Q: What chemical problem does this site on PurS, a subunit of bacterial phosphoribosylformylglycinamidine synthase, pose for a binder?

A: It mixes greasy side chains with polar and charged ones across helix, loop and strand. A binder has to cover nonpolar surface while giving polar groups either a partner or access to water.

Q: The target sequence is: MFSAKIKVTLRKSILDPQGKAVEHSIQSMGFSSIADTRIGKFIELKIDTSSEEEARLVTDEICRKLLANPVMEDYSFDISKMNGEKN

The starting minibinder, of 90 residues, is: SKELKKIKKFVRRLALAVLKGISGMIKDGEPVYAEWKTKKTNLLISIIIEKMGKLFYLAVKIDREDKNGNVRELGKMYLVVEEKDVENIQ

Modelled complex:
């Protein structure tokens, strides 16, 4: 069993009102040393496949077809084995 | 180390400030991800915030990128904040 930890954010070139609200809040509190702000969705999937490579292919397909808007959003993910043989 | 303690203190304040700023937009079961880079210290800070009932759970990771692009983890933090306490965050 594998865990896919997926992050979906708006592309850097696209105006993100939620990201601007976050950036404004942290700047108003004095965090001027922060270079970039990216905010988005976090999605975790449990994937029952025989290999990490297969889990990665399934995750990428789900991201491309369902989780991320291909015009407006970028995605990334990490695949990890869940406690080895447990669960 | 004293530097790591200062970094964790800074990052804890940042995580709480972010929570204060976006808590109203976070729904049960819909975790939010946020990520930052610092200008001069090459820190990569990531925060996952999840609301479960009256509690906010924050999972915070601190990494550092060296000049060669290699990333190593400096530390992690887990915070639990009651919804009623969010407005009092400094």
């Amino acid at each position: 069993m594998f865990s896919a930890k997926i992050k979906v954010t708006l592309r850097k070139s696209i105006l993100d009102p939620q990201g601007k609200a976050v950036e404004h809040s942290i700047q108003s509190m004095g965090f001027s040393s922060i270079a970039d702000t990216r905010i988005g969705k976090f999605i975790e999937l449990k994937i029952d496949t025989s290999s990490e490579e297969e889990a990665r292919l399934v995750t990428d397909e789900i991201c491309r077809k369902l989780l991320a808007n291909p015009v407006m959003e970028d995605y990334s993910f990490d695949i990890s084995k869940m406690n080895g043989e447990k669960n | 180390s004293k530097e790591l303690k200062k970094i964790k203190k800074f990052v804890r304040r940042l995580a709480l400030a972010v929570l204060k700023g976006i808590s109203g937009m976070i729904k049960d079961g819909e975790p939010v991800y946020a990520e930052w880079k610092t200008k001069k210290t090459n820190l990569l800070i990531s925060i996952i915030i999840e609301k479960m009932g009256k509690l906010f759970y924050l999972a915070v990771k601190i990494d550092r990128e060296d000049k060669n692009g290699n990333v190593r983890e400096l530390g992690k933090m887990y915070l639990v904040v009651e919804e009623k306490d969010v407005e009092n965050i400094q």

How are its variants judged?

A: Structures and effects on binding are all computed, with nothing measured. Each variant is compared with the template, the best design so far.

Q: What does p.Trp36Leu do in the binder's first strand?

A: Predicted binding is greatly improved, and this variant becomes the template. The starting design has no reliable placement on PurS, whereas Leu36 settles against target Ile34 and Thr37. Leucine may fit where the bulky indole cannot, though there are no earlier contacts to compare.

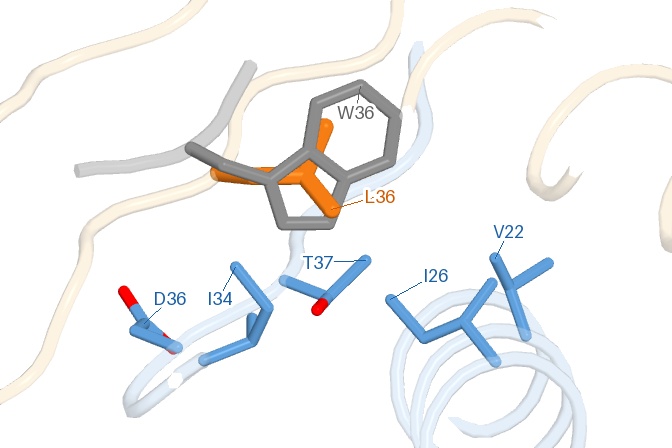
The p.Trp36Leu substitution, with the old side chain gray, the new one orange, and target Val22, Ile26, Ile34, Asp36 and Thr37 blue. Each close-up shows one of several predicted models, with close polar atoms joined by dashes; only those that persist from model to model count as bonds in the text.

Q: And p.Leu36His at the same position?

A: It reduces predicted binding, so leucine stays. Histidine still meets target Ile34 and Thr37 and adds a hydrogen bond to Thr37. Elsewhere, binder Phe10 gains target Ile34, while binder Val18 loses target Val22. The hydrogen bond probably fails to repay the cost of burying a polar ring.

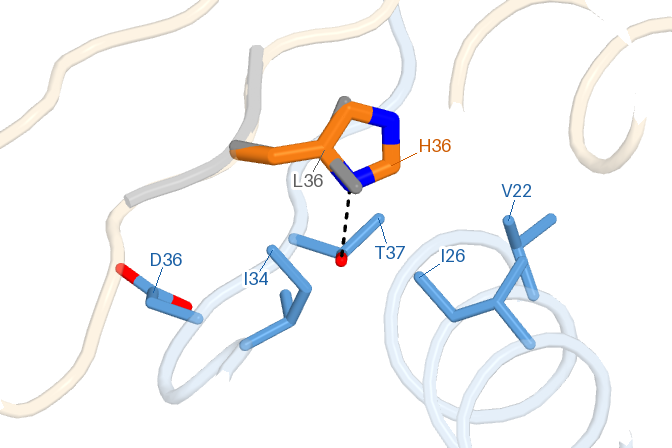
The p.Leu36His substitution near target Ile26, Ile34 and Thr37.

Q: How does p.Ile48Val fare in the second strand?

A: Predicted binding is essentially unchanged, and the template keeps isoleucine. Either side chain rests against target Phe42, so the carbon that valine lacks seems dispensable.

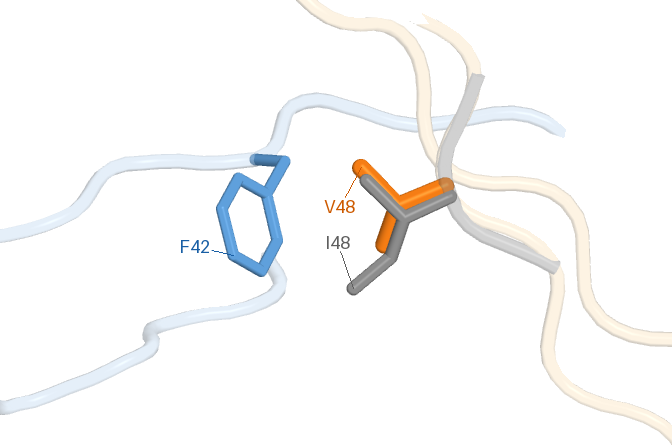
The p.Ile48Val substitution beside target Phe42.

Q: What about p.Ala17Val in the first helix?

A: Predicted binding is reduced. Alanine touches target Met29 and Phe31, and valine reaches Ile26 as well. Binder Leu14 also gains target Ile26, and binder Arg13 gains a hydrogen bond to the backbone of target Met29, although binder Lys20 loses its contact with that methionine. These contacts do not explain the decline. Perhaps valine, branched close to the backbone, suits the helix less well than alanine, which stays.

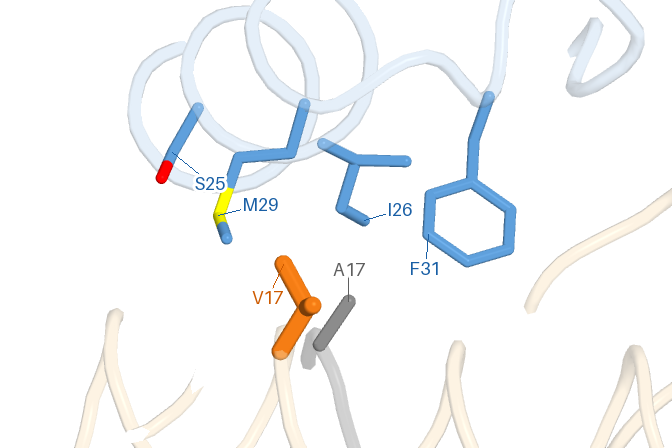
The p.Ala17Val substitution with target Ser25, Ile26, Met29 and Phe31.

Q: What follows from p.Lys37Phe in the first strand?

A: There is no appreciable change in predicted binding, so lysine remains. Phenylalanine removes a positive charge near target Lys12 and preserves the backbone hydrogen bonds to target Ala35 and Asp36. Meanwhile, binder Lys39 loses its contacts with target Ser32, Ser33 and Ile34, which may offset any relief from repulsion.

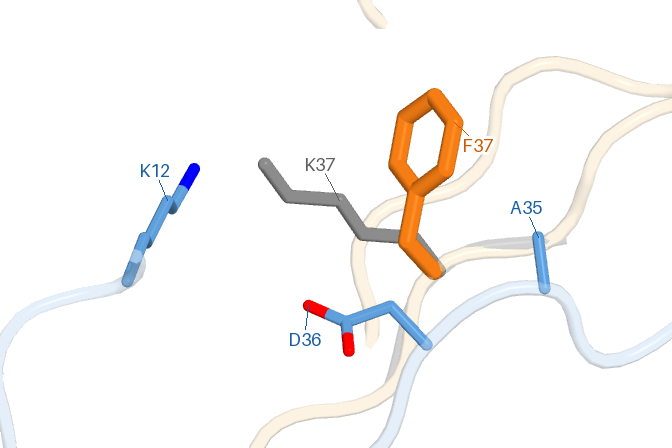
The p.Lys37Phe substitution with target Lys12, Ala35 and Asp36.

Q: And p.Thr41Ser, in the loop after that strand?

A: Predicted binding stays about level, and the substitution is not kept. Neither residue makes a lasting contact with PurS, so the lost methyl group has no evident interface role.

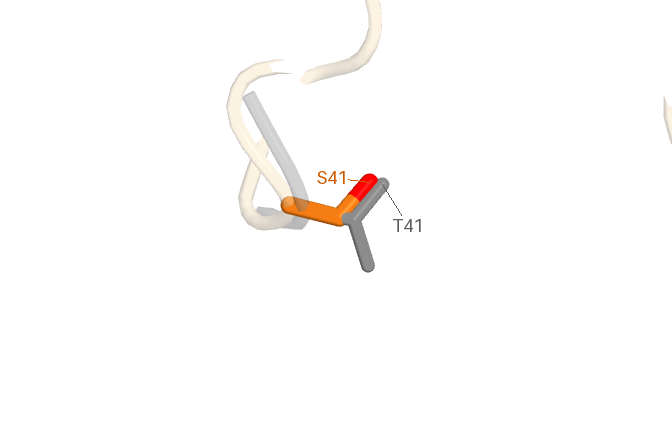
The p.Thr41Ser substitution, with no target residue close enough to draw.

Q: What happens with p.Thr38Asp in the first strand?

A: Predicted binding is improved, and the template now carries Asp38 along with Leu36. Threonine only grazes target Ser33, Ile34 and Ala35, whereas aspartate hydrogen-bonds to Ser33 and lies against Ile34. A carboxylate is a good hydrogen-bond acceptor and plausibly anchors this target loop.

Other contacts shift too. Binder Val18 trades target Val22 for Ile26, and binder Lys37 and Lys39 lose hydrogen bonds to the backbone of target Asp36 and Ser32, respectively.

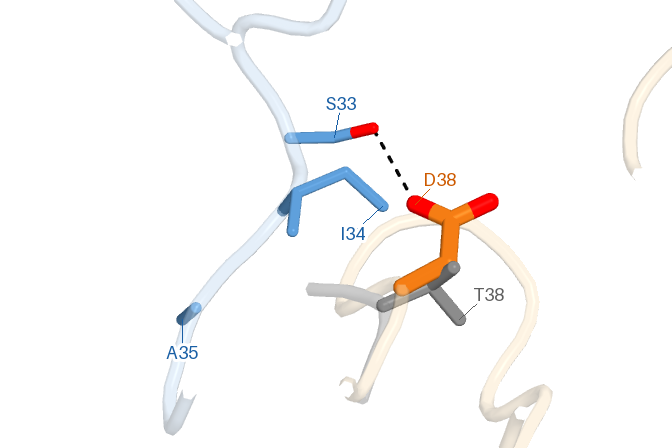
The p.Thr38Asp substitution beside target Ser33, Ile34 and Ala35.

Q: How does p.Gly21Leu in the first helix compare?

A: It leaves predicted binding much the same, so glycine stays. Leucine reaches target Ser25, Ile26 and Met29, where glycine has no stable contact, but binder Ile22 loses target Val22. The added packing may be balanced by that loss.

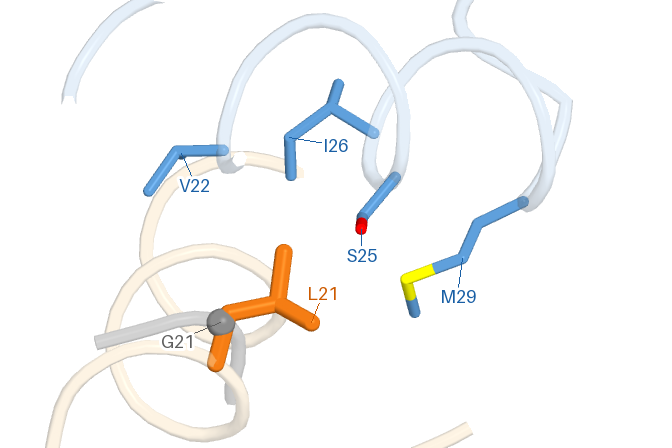
The p.Gly21Leu substitution with target Val22, Ser25, Ile26 and Met29.

Q: What does p.Ile48Gly do in the second strand?

A: This reduces predicted binding and is set aside. Glycine loses the contact with target Phe42 that both isoleucine and valine supply, suggesting that the aromatic ring needs a nonpolar partner here. Glycine's flexibility may also loosen the strand.

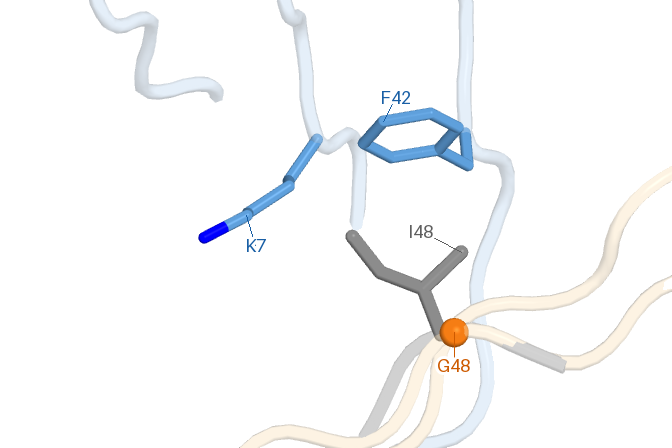
The p.Ile48Gly substitution with target Lys7 and Phe42.

Q: And p.Met52Glu, farther along that strand?

A: Predicted binding is effectively unchanged, and methionine is retained. Neither side chain engages the target consistently, so the new charge probably stays clear of the interface.

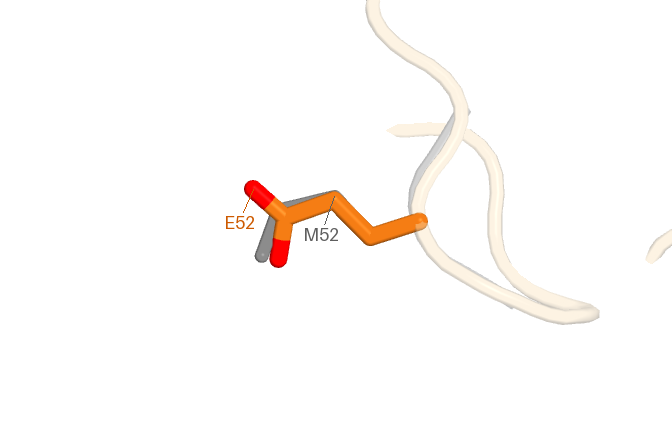
The p.Met52Glu substitution, with no target residue within drawing range.

Q: What is the result of p.Arg13Tyr in the first helix?

A: The variant roughly matches the template in predicted binding and is not adopted. Arginine lies against target Phe31, while tyrosine only brushes it. Offering one aromatic ring to another does not ensure that they stack.

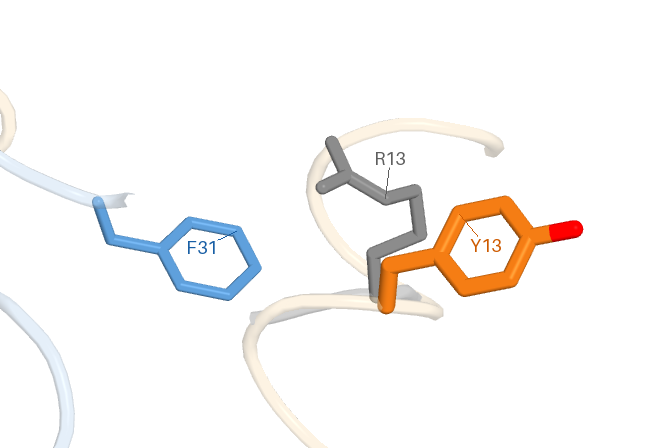
The p.Arg13Tyr substitution near target Phe31.

Q: What about p.Lys39Leu, just beyond the first strand?

A: Predicted binding holds steady, and lysine stays. Both residues form a backbone hydrogen bond with target Ser33 and touch target Ala35. Neither interaction appears to need the positive charge.

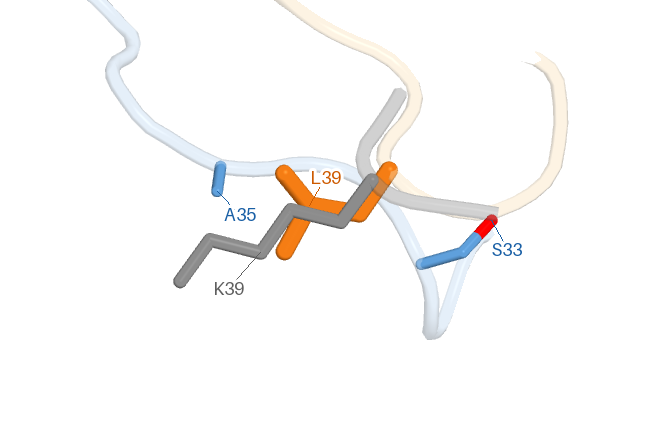
The p.Lys39Leu substitution beside target Ser33 and Ala35.

Q: How does p.Tyr78Phe fare in the fourth strand?

A: It makes little difference to predicted binding, so the template stands. Neither ring has a persistent target contact, which is consistent with the hydroxyl being unimportant to the interface.

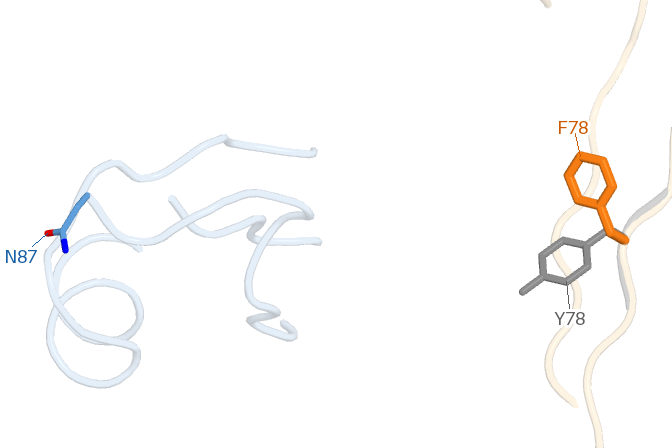
The p.Tyr78Phe substitution with target Asn87.

Q: And p.Glu35Asp in the first strand?

A: Predicted binding is reduced, and glutamate stays. Both residues make the same backbone hydrogen bond with target Arg38, so the contacts leave this unexplained. Aspartate is generally less favorable in strands, and its shorter reach may place the charge less well. Any such cost must depend on position, given the gain with binder Asp38.

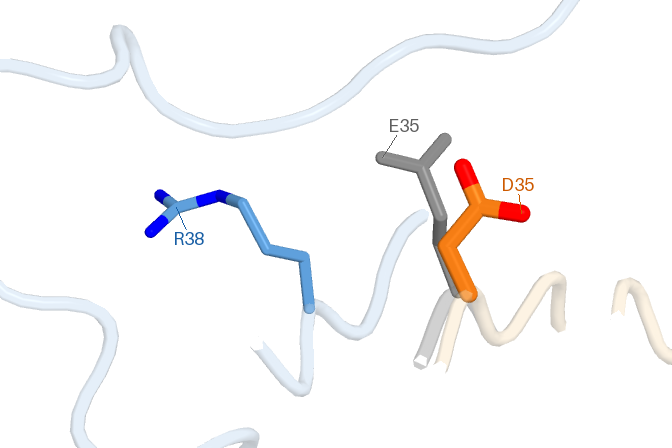
The p.Glu35Asp substitution beside target Arg38.

Q: What does p.Arg13Ile do in the first helix?

A: Predicted binding is about unchanged, so arginine remains. Isoleucine keeps the contact with target Phe31 while others rearrange. Binder Val18 moves from target Ile26 to Val22, binder Ile22 moves from target Val22 to Ile39, binder Glu35 gains packing against target Arg38, and binder Ala17 loses target Phe31. Together with the tyrosine variant, this suggests a tolerant position.

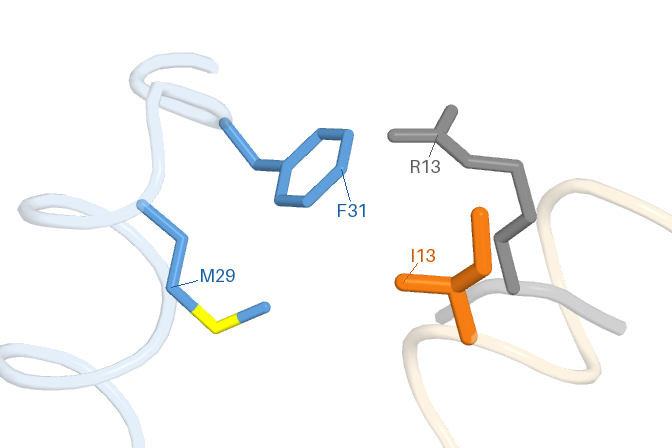
The p.Arg13Ile substitution with target Met29 and Phe31.

Q: And p.Phe10Tyr, a helical turn earlier?

A: No clear change appears in predicted binding, and phenylalanine is kept. Either ring meets target Phe31, so the hydroxyl seems to be accommodated. Binder Ile22 also gains target Ile39, without evident benefit.

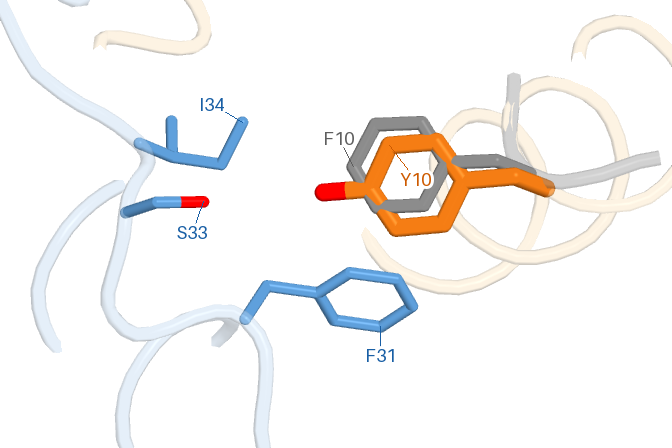
The p.Phe10Tyr substitution with target Phe31, Ser33 and Ile34.

Q: How does p.Ile48Val behave now that the template carries Asp38?

A: Again predicted binding is essentially unchanged, and isoleucine stays. Valine preserves the contact with target Phe42, so the smaller side chain appears sufficient in both backgrounds.

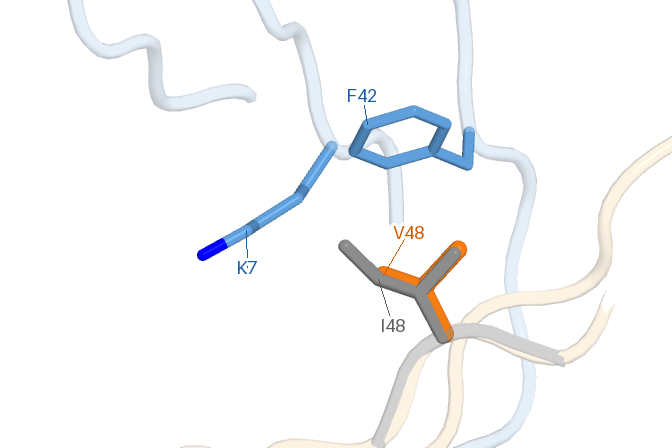
The p.Ile48Val substitution with target Lys7 and Phe42.

Q: What happens with p.Leu14Arg in the first helix?

A: The substitution reduces predicted binding and is dropped. Arginine still touches target Phe31 and Ile34, as leucine does, but binder Phe10 loses its hold on Phe31. A charged group is probably costly in this nonpolar patch, and the longer chain may displace its neighbor.

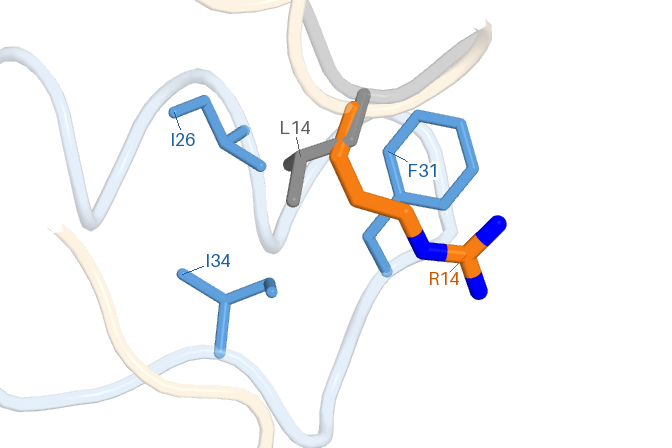
The p.Leu14Arg substitution with target Ile26, Phe31 and Ile34.

Q: What about p.Lys76Arg in the fourth strand?

A: Predicted binding remains about the same, and lysine is retained. The charge is conserved, and neither residue holds a steady contact with PurS.

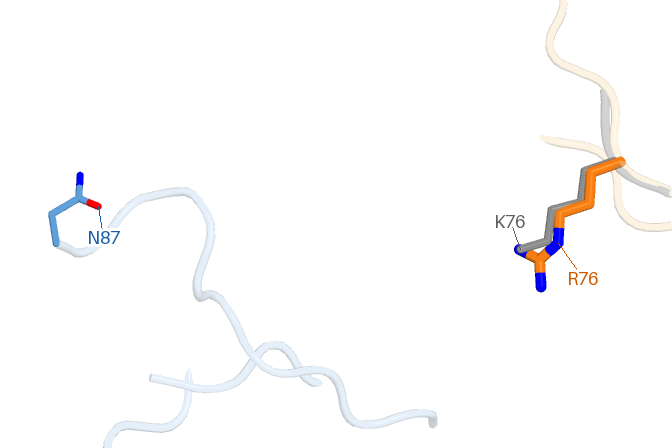
The p.Lys76Arg substitution with target Asn87.

Q: Which design ranks best overall?

A: It is p.Trp36Leu + p.Thr38Asp, with a confidently modelled interface and predicted binding greatly improved over the start. Its sequence is: SKELKKIKKFVRRLALAVLKGISGMIKDGEPVYAELKDKKTNLLISIIIEKMGKLFYLAVKIDREDKNGNVRELGKMYLVVEEKDVENIQ

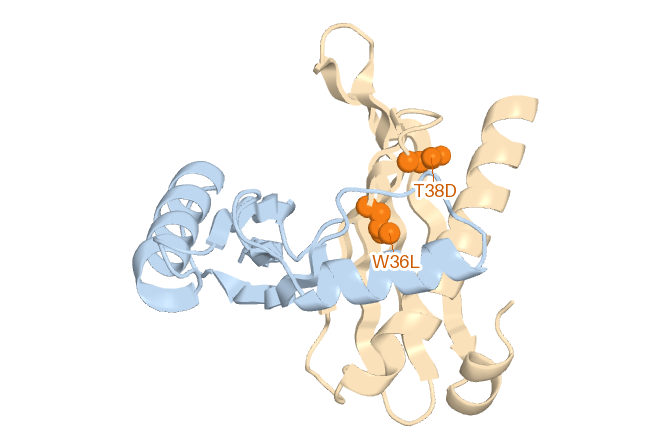
The whole final complex, with the target pale blue, the binder pale orange, and binder Leu36 and Asp38 as orange spheres.

Q: What does this target want from a binder?

A: The predictions favor a strand that pairs with the target's backbone, beside a helix that covers its nonpolar patch. Binder Tyr33, Glu35, Lys37 and Lys39 make backbone hydrogen bonds to target Gly40, Arg38, Ala35 and Ser33, respectively. Along that stretch, the favored side chains are a medium-sized aliphatic one at position 36, against target Ile34 and Thr37, and an acceptor such as aspartate at position 38, facing target Ser33.

On the helix, binder Phe10, Leu14 and Ala17 gather around target Phe31, with an aromatic ring, a nonpolar chain and a small side chain, respectively. Binder Val18, Ile22 and Met25 extend the cover to target Ile26, Val22, Gln18 and Ile39. Target Phe42 is met by binder Pro31 and by position 48, where isoleucine or valine serves.

The predictions disfavor tryptophan or histidine at binder position 36, arginine at 14, valine at 17, aspartate at 35 and glycine at 48. Positions 13, 21, 37 and 39 tolerate the substitutions tried, as do those away from the interface, but added contacts alone do not ensure better predicted binding.